# Editing an antibody Fv against a glutathione S-transferase N-terminal domain-containing protein

Target sequence: MSDPAITLYRLQACPFCERVVRKLDAYDLDYRSRFVEPLHSKRNVVKRVSGKRTVPAIVDENTGVTMTESANIVQYLDATYGEGS

Starting Fv: VH: EVKLQQSGAELARPGTSVKLSCKASGYTFDFDTIQWIKQRPGQGLEWIGAVSLNTGKARFSQKFKGKATLTADKSSSTAYMQLSSLSSEDSAVYFCARLDIKVQGGVLLSKLYWGQGTSVTVSA VL: DIVMTQSQKFMSTSIGDRVSITCKASQNGAYHYAWYQQKPGQSPKLLIYSDNKRHTGVPDRFIGSESGTDFTLTISNMQSEDLADYFCQQWYRIRLAFGAGTKLELK

Predicted structure:
């Protein structure tokens, strides 16, 4: 079993994160969730990866893309993996 | 500013292999992916595949599966392409390139930044 | 699976002319269309990205446009330094696709 090419940095019960999860599931994409610290100031891993402590954040190693903001991530997933292909 | 420096020209005999390199320097993100592109003289550009500098995982166009092998050395920020079983059809310039993708104002922006190219000549 | 077709391999033109180079995609894809200029012995240089945005330092005479699957690069006042090969490119489902190229020549 190889590691998924896609990593989603997220919080439990986060509606913005769930929008991204629904897209990943809809496209049947293999991904790993990494849950961040609830306290914003302690989110050092996602800060190192994306430059921001916000979630959701995605890393897609298929493309080399790192992206924040759920609306941007959804648009990226639609354009890259969606049926508009 | 990210620069891609490719290895020097190769002269090879049919049936042999060559290994080309593409070193990324300057500021690079941990998850950069290096694209490889073939151009025969007077011809268009053909995408070969891509390799992650972070993980070494590679993707290939169907045409180049079995012809090209892509690897990466994360510590040196260098991508490699090996071409096997060389024939005259493999004589070309081979470019590496970095694909930069962003979303801005709801629009996907993509840009390729190219290395200088490596000439491979296959002759008897 | 996407094919990018540049139907004219060569175009003859004169200094000062308006020149349009066309590229047709076999299907609608993502919004990652670009145009590159390539001179002999050089790597391609980005001119237009995201359909119609000029890359930094590209003169205003280079205009990108699109209509469905038809993509056009227009040079509104052709200069001698614009004599080159021009390639269209699309990013499509994690794959790159290129047109075969159009070479601008003087009449």
């Amino acid at each position: 079993m190889s590691d998924p090419a896609i990593t989603l940095y997220r919080l439990q019960a986060c509606p913005f994160c769930e929008r991204v999860v629904r897209k990943l599931d809809a496209y049947d994409l293999d991904y790993r969730s990494r849950f961040v610290e609830p306290l914003h100031s302690k989110r050092n891993v996602v800060k190192r990866v994306s430059g921001k402590r916000t979630v959701p954040a995605i890393v897609d190693e298929n493309t080399g893309v790192t992206m924040t903001e759920s609306a941007n991530i959804v648009q990226y997933l639609d354009a890259t993996y969606g049926e508009g292909s | 500013e990210v620069k891609l420096q490719q290895s020097g020209a190769e002269l090879a005999r049919p049936g042999t292999s060559v290994k080309l390199s593409c070193k990324a320097s300057g500021y690079t993100f941990d998850f950069d992916t290096i694209q490889w592109i073939k151009q025969r003289p007077g011809q268009g550009l053909e995408w070969i595949g891509a390799v992650s500098l972070n993980t070494g995982k590679a993707r290939f166009s169907q045409k180049f599966k079995g012809k090209a092998t892509l690897t990466a050395d994360k510590s040196s920020s260098t991508a490699y392409m090996q071409l096997s079983s060389l024939s005259s059809e493999d004589s070309a310039v081979y470019f590496c390139a970095r694909l930069d993708i962003k979303v801005q104002g709801g629009v996907l922006l993509s840009k390729l930044y190219w290395g200088q190219g490596t000439s491979v000549t296959v002759s008897a | 699976d996407i094919v990018m077709t540049q139907s004219q391999k060569f175009m003859s033109t004169s200094i000062g002319d308006r020149v349009s180079i066309t590229c047709k995609a076999s299907q609608n894809g993502a919004y990652h269309y670009a145009w590159y200029q390539q001179k002999p012995g050089q790597s391609p240089k980005l001119l237009i990205y995201s359909d119609n945005k000029r890359h930094t330092g590209v003169p205003d005479r280079f205009i990108g446009s699109e209509s469905g699957t038809d993509f056009t690069l227009t040079i509104s006042n052709m200069q001698s330094e614009d004599l080159a090969d021009y390639f269209c490119q699309q990013w499509y489902r994690i794959r790159l696709a290129f047109g075969a190229g159009t070479k601008l020549e003087l009449k």

The site centred on target residues Val59 to Met67, flanked by Val49, the N-terminus and a helix running through Asn72 to Tyr81. Antibody residues are marked H: (heavy) or L: (light) and numbered sequentially along each chain; unprefixed residues are the target's.

All structures and binding outcomes here were computed, not measured. Each candidate was built on and compared with the current lead, initially the starting Fv.

## Candidate 1: H:V103I

H:V103I left predicted affinity essentially unchanged. In CDR-H3, valine already packed against Met67 and Asn72. The larger isoleucine also reached Gln75, but was not retained.

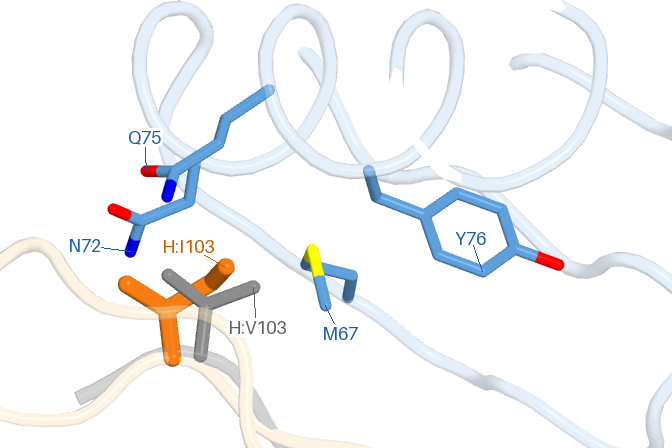
H:V103I near Met67, Asn72 and Gln75, with the old side chain gray, the new one orange and target residues blue. Each close-up shows one of several predicted models, with close polar atoms joined by dashes; the text follows the consensus of the predictions, so the two can differ.

## Candidate 2: L:I94N

L:I94N caused a large predicted loss and was dropped. This CDR-L3 isoleucine had rested against Tyr81. A polar amide may be costly to bury there, though the variant could not be placed reliably.

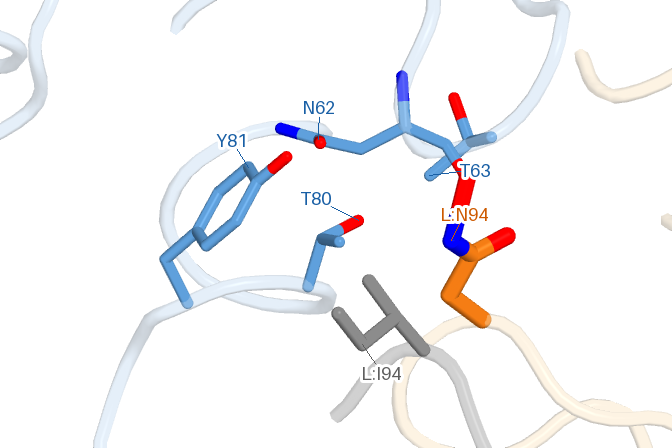
L:I94N beside Asn62, Thr63 and Tyr81.

## Candidate 3: H:N54H + H:T55S + H:K57R + H:V103I

These edits were predicted to stabilize the complex, and the candidate became the current lead. In CDR-H2, the hydrogen bond to Glu61 passed from H:Asn54 to H:Ser55. H:Arg57 kept lysine's bond to the Asp3 backbone, added one to the Pro4 backbone and packed on Ala5, as suits a long side chain with several donors. H:Ile103 again reached Gln75. Since that edit was neutral alone, the CDR-H2 changes probably contributed.

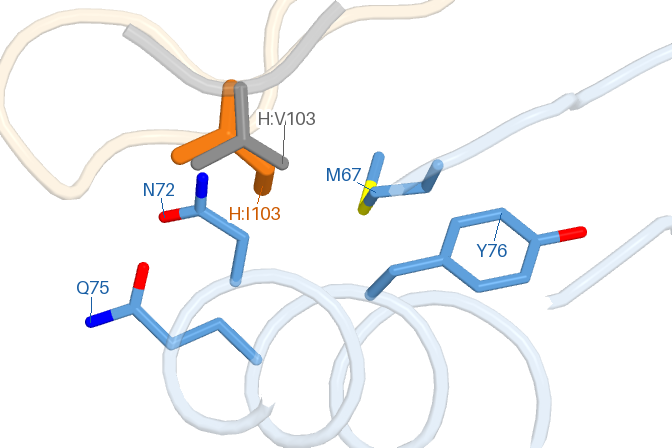
H:V103I with Met67, Asn72, Gln75 and Tyr76.

## Candidate 4: L:W91L

Predicted affinity increased with L:W91L, which was carried forward. The CDR-L3 tryptophan had packed against Thr63 and Thr80, whereas leucine made no lasting contact, and H:Leu108 also lost its packing on Tyr76. The contacts do not explain the gain.

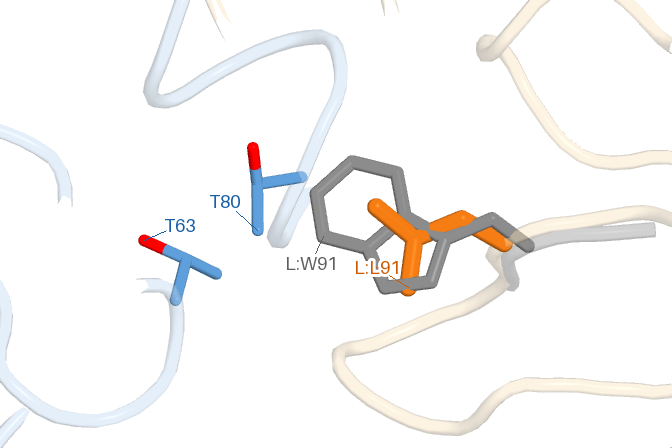
L:W91L next to Thr63 and Thr80.

## Candidate 5: H:G106L + H:L108Q + L:A30G + L:I94D

This combination was predicted to destabilize the complex severely and was discarded. It gave no trustworthy structure. In the current lead, the H:Gly106 backbone bonded to Gln75, L:Ala30 touched Ala79, and L:Ile94 packed against Asn62, Thr63 and Tyr81. Placing a charge at L:94 was one plausible cause.

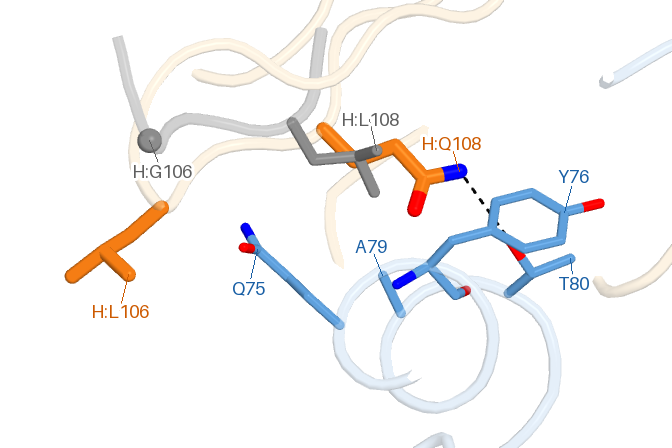
H:L108Q and H:G106L near Gln75, Tyr76 and Ala79.

## Candidate 6: H:F31Y + H:L99D + H:I101V + H:V107I

Predicted affinity decreased sharply with these edits, so the current lead stood. H:Phe31 in CDR-H1 had packed on Val49 and Val59, and H:Ile101 on Thr63, Val65 and Tyr76. Trimming the latter or adding a charge near Thr63 at H:99 may have hurt, but the binding geometry was uncertain.

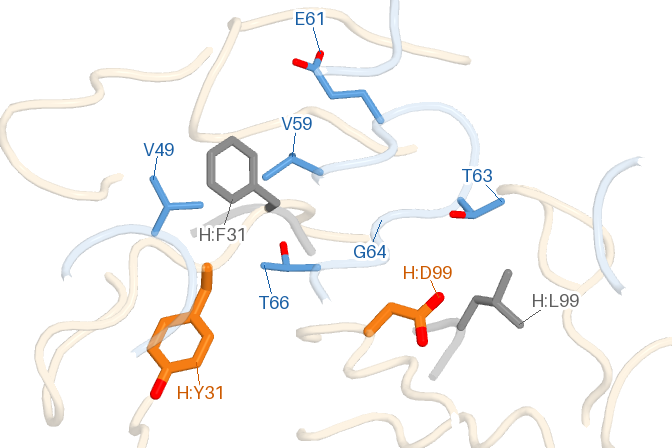
H:F31Y and H:L99D with Val49, Val59 and Thr63.

## Candidate 7: H:F31S + H:I103L + H:V107T + L:Y31F

The set brought a predicted loss and was not kept. H:Ser31 touched Gly64 instead of the two valines, H:Leu103 held only Asn72, and L:Phe31 lacked the hydroxyl for tyrosine's bond to Thr80. Glu61 gained a salt bridge with H:Arg57 but lost its bond to H:Ser52. Any of these lost contacts could have mattered.

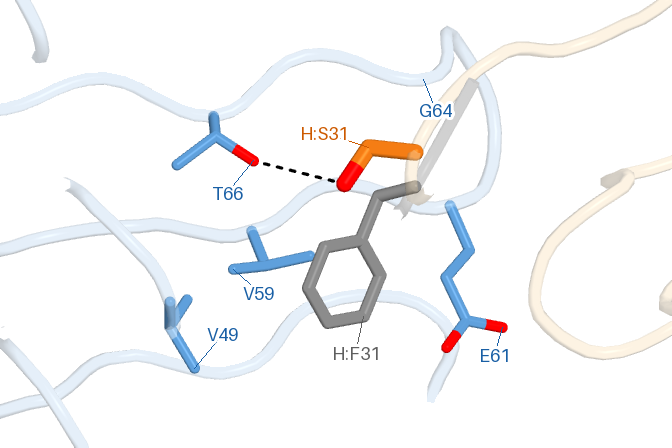
H:F31S near Val49, Val59 and Gly64.

## Candidate 8: H:S52K + H:R59T + H:I101Y + H:I103W

A large predicted loss ruled out these edits, and no dependable model emerged. They removed the side chains bonding to Glu61 (H:Ser52) and the Asn62 backbone (H:Arg59). They also put bulky rings where two isoleucines had fitted against Val65 and Met67, possibly causing crowding.

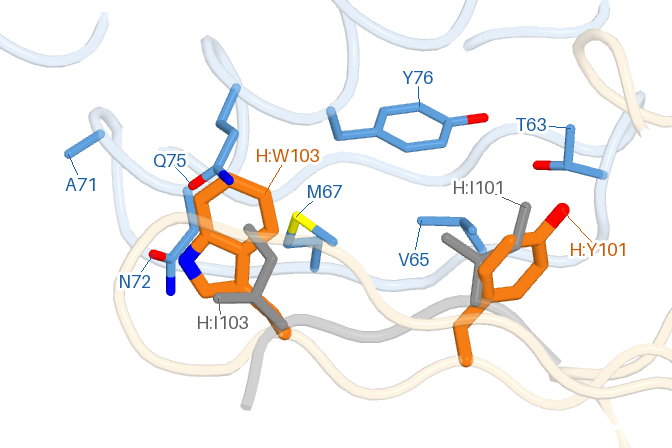
H:I103W and H:I101Y, laid onto the earlier design's pose, near Val65, Met67 and Tyr76.

## Candidate 9: H:F31Y

H:F31Y alone produced no clear predicted gain or loss and was not adopted. Tyrosine kept the packing on Val59, though not Val49. It was therefore unlikely to explain the loss in candidate 6 by itself.

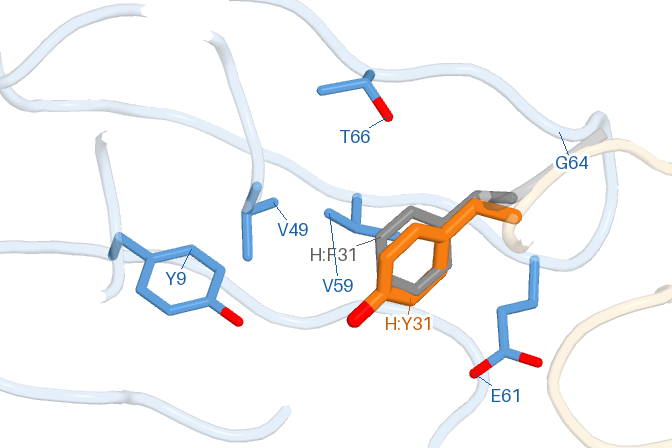
H:F31Y beside Val49 and Val59.

## Candidate 10: H:F31Y + H:K102Q + H:Q104I + L:A30K

Predicted affinity held level with these edits, leaving the current lead in place. H:Tyr31 met both valines, H:102 and H:104 stayed off the target, and L:Lys30 only grazed Ala79. New L:His32 bonds to Thr80 and the Ala79 backbone may have offset lost packing by H:Ile101 on Thr63 and L:Tyr31 on Thr80.

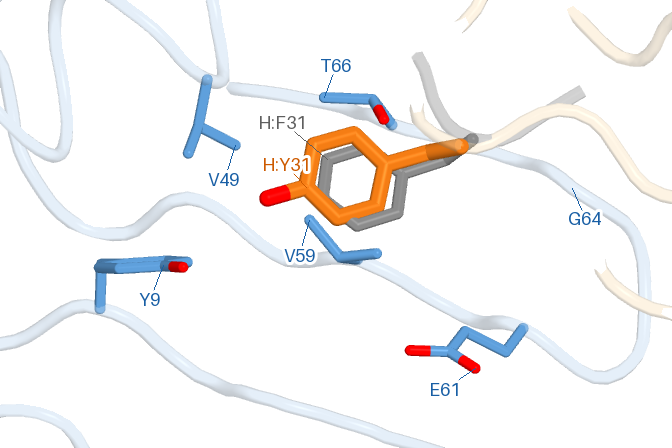
H:F31Y with Val49, Val59 and Glu61.

## Candidate 11: H:F31I + H:R59I + H:I101V + H:G106R

These edits were predicted to destabilize the complex strongly and were rejected. Isoleucine could supply neither the ring at H:31 nor arginine's hydrogen bond to Asn62, and H:Arg106 added bulk near Gln75. Without a reliable structure, the cause remained open.

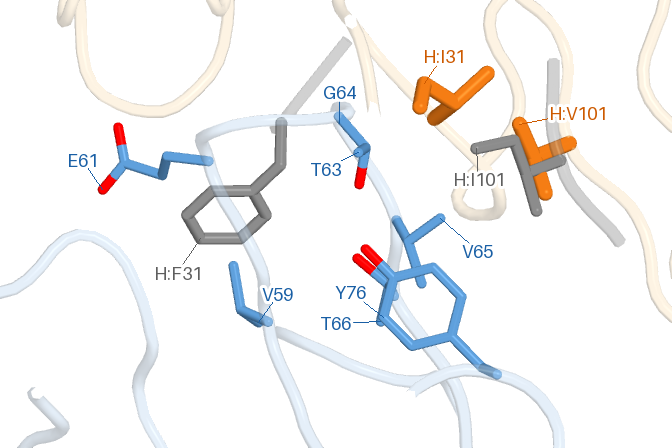
H:F31I and H:I101V, overlaid on the earlier design's pose, near Val59, Val65 and Tyr76.

## Candidate 12: H:F31M + H:R57M + H:I101V + L:Y31Q

Predicted affinity decreased steeply, and these edits were set aside. H:Met31 left the valines for Gly64. H:Met57 packed along Asp3 to Ala5 but could not donate arginine's hydrogen bonds. H:Val101 no longer reached Tyr76, L:Gln31 lost Ala79 and Thr80, and H:Ile103 shifted from Met67 and Asn72 to Tyr76. The damage appeared widespread.

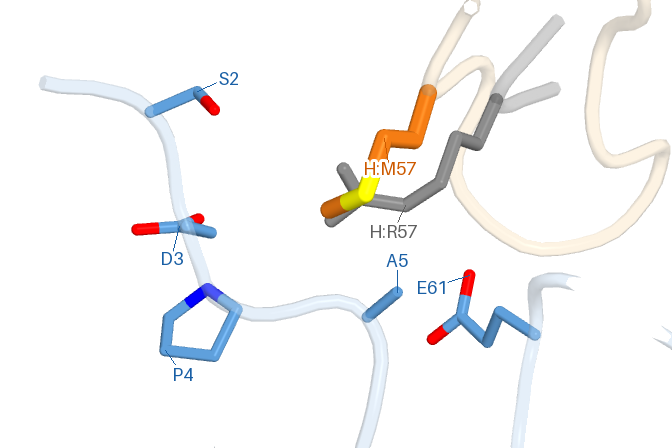
H:R57M alongside Asp3, Pro4 and Ala5.

## Candidate 13: L:R93K

L:R93K was predicted to be neutral and was not kept. Both positively charged side chains only brushed Thr80 and Gly82, which probably left little to gain or lose.

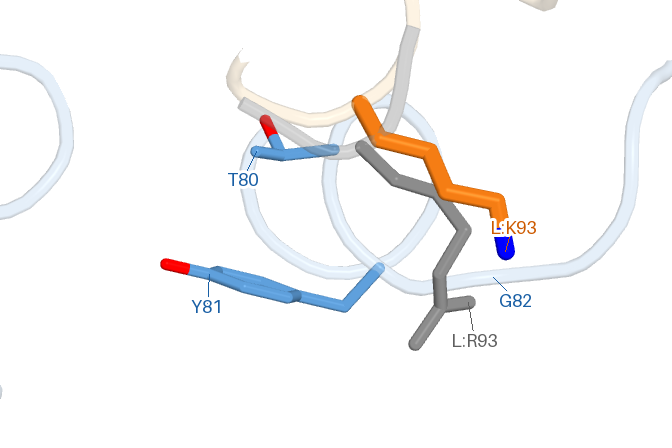
L:R93K near Thr80, Tyr81 and Gly82.

## Candidate 14: H:F31L

With H:F31L, predicted affinity decreased, so phenylalanine stayed. Leucine lost both valines, and H:Ser52 lost Glu61, while new contacts, including an H:Arg57 salt bridge to Glu61, apparently did not compensate. Given tyrosine's tolerance, the patch seemed to need a ring rather than hydrophobicity alone.

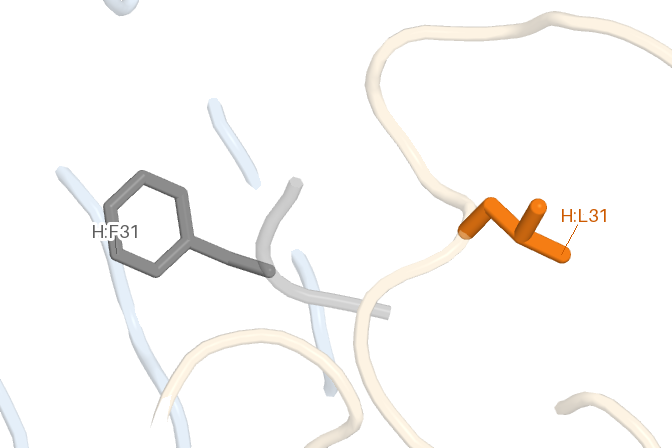
H:F31L, with the old binder laid onto the new pose and no target residue close enough to draw.

## Candidate 15: H:T33V + H:K111I + L:N52T + L:I94G

Together these edits gave a predicted gain and became the current lead. In CDR-H1, H:Val33 traded threonine's bonds to the Glu61 and Gly64 backbones for packing on Thr63 and Gly64. L:Gly94 gave up isoleucine's packing, while L:His32 settled against Ala79 and bonded to Thr80. H:111 and L:52 made no steady contact before or after.

No edit could be credited individually. Still, glycine's tolerance suggested that the earlier L:94 losses reflected unsuitable polar side chains more than missing packing.

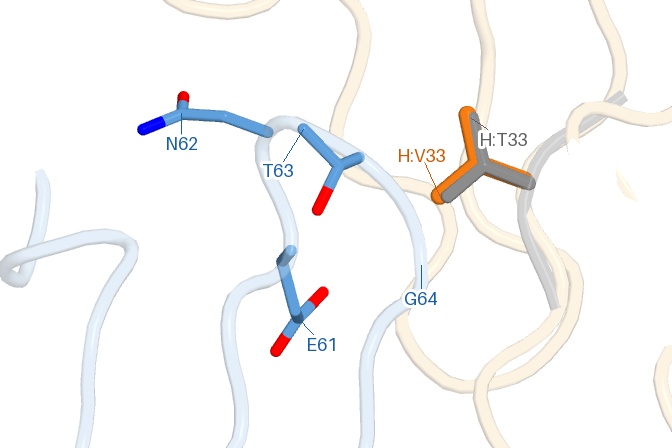
H:T33V with Glu61, Thr63 and Gly64.

## Candidate 16: H:F31Y

On this background, H:F31Y made no appreciable difference to predicted affinity and was not retained. Tyrosine kept both valines and also touched Glu61, again suggesting that the ring mattered more than the hydroxyl.

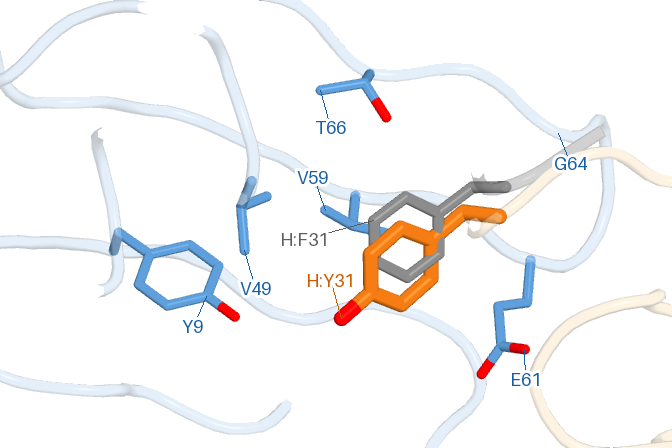
H:F31Y near Val49, Val59 and Glu61.

## The final design

Candidate 15, which included the edits of candidates 3 and 4, was best overall. It showed a large predicted gain over the start, with moderate confidence in the modelled interface.

Final Fv: VH: EVKLQQSGAELARPGTSVKLSCKASGYTFDFDVIQWIKQRPGQGLEWIGAVSLHSGRARFSQKFKGKATLTADKSSSTAYMQLSSLSSEDSAVYFCARLDIKIQGGVLLSILYWGQGTSVTVSA VL: DIVMTQSQKFMSTSIGDRVSITCKASQNGAYHYAWYQQKPGQSPKLLIYSDTKRHTGVPDRFIGSESGTDFTLTISNMQSEDLADYFCQQLYRGRLAFGAGTKLELK

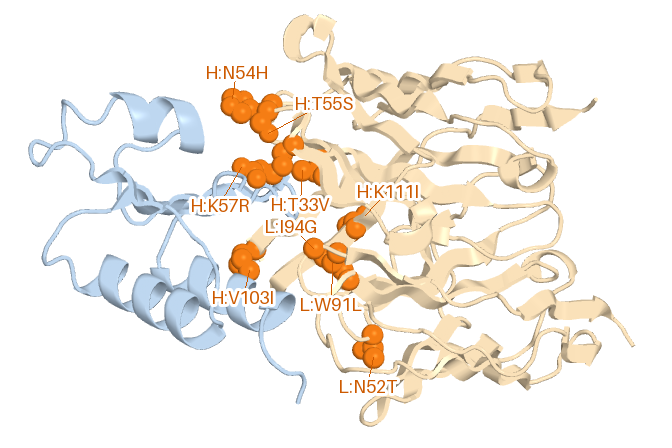
The final complex, with the target pale blue, the binder pale orange and side chains differing from the start as orange spheres.

## What this target wants

The predictions favor an aromatic ring at H:31 against Val49 and Val59, and medium aliphatic side chains in CDR-H3: H:Ile101 on Thr63, Val65 and Tyr76, H:Ile103 on Met67, Asn72 and Gln75, and H:Leu108 on Tyr76.

Polar parts of the site were met by hydrogen-bond donors: H:Ser52 and H:Ser55 for Glu61, H:Arg57 for the N-terminal backbone, H:Arg59 for Asn62 and L:His32 for Thr80. L:Tyr31 and L:Tyr92 covered Ala79 and Tyr81. Near Thr63, the favored design had H:Val33 and less bulk at L:91 and L:94.

The predictions argue against leucine at H:31, asparagine at L:94 and probably aspartate there too. Shortening H:Ile101, enlarging H:Gly106, putting rings at H:101 and H:103, or replacing either CDR-H2 arginine also accompanied predicted losses, though only in combinations, so those warnings are less certain.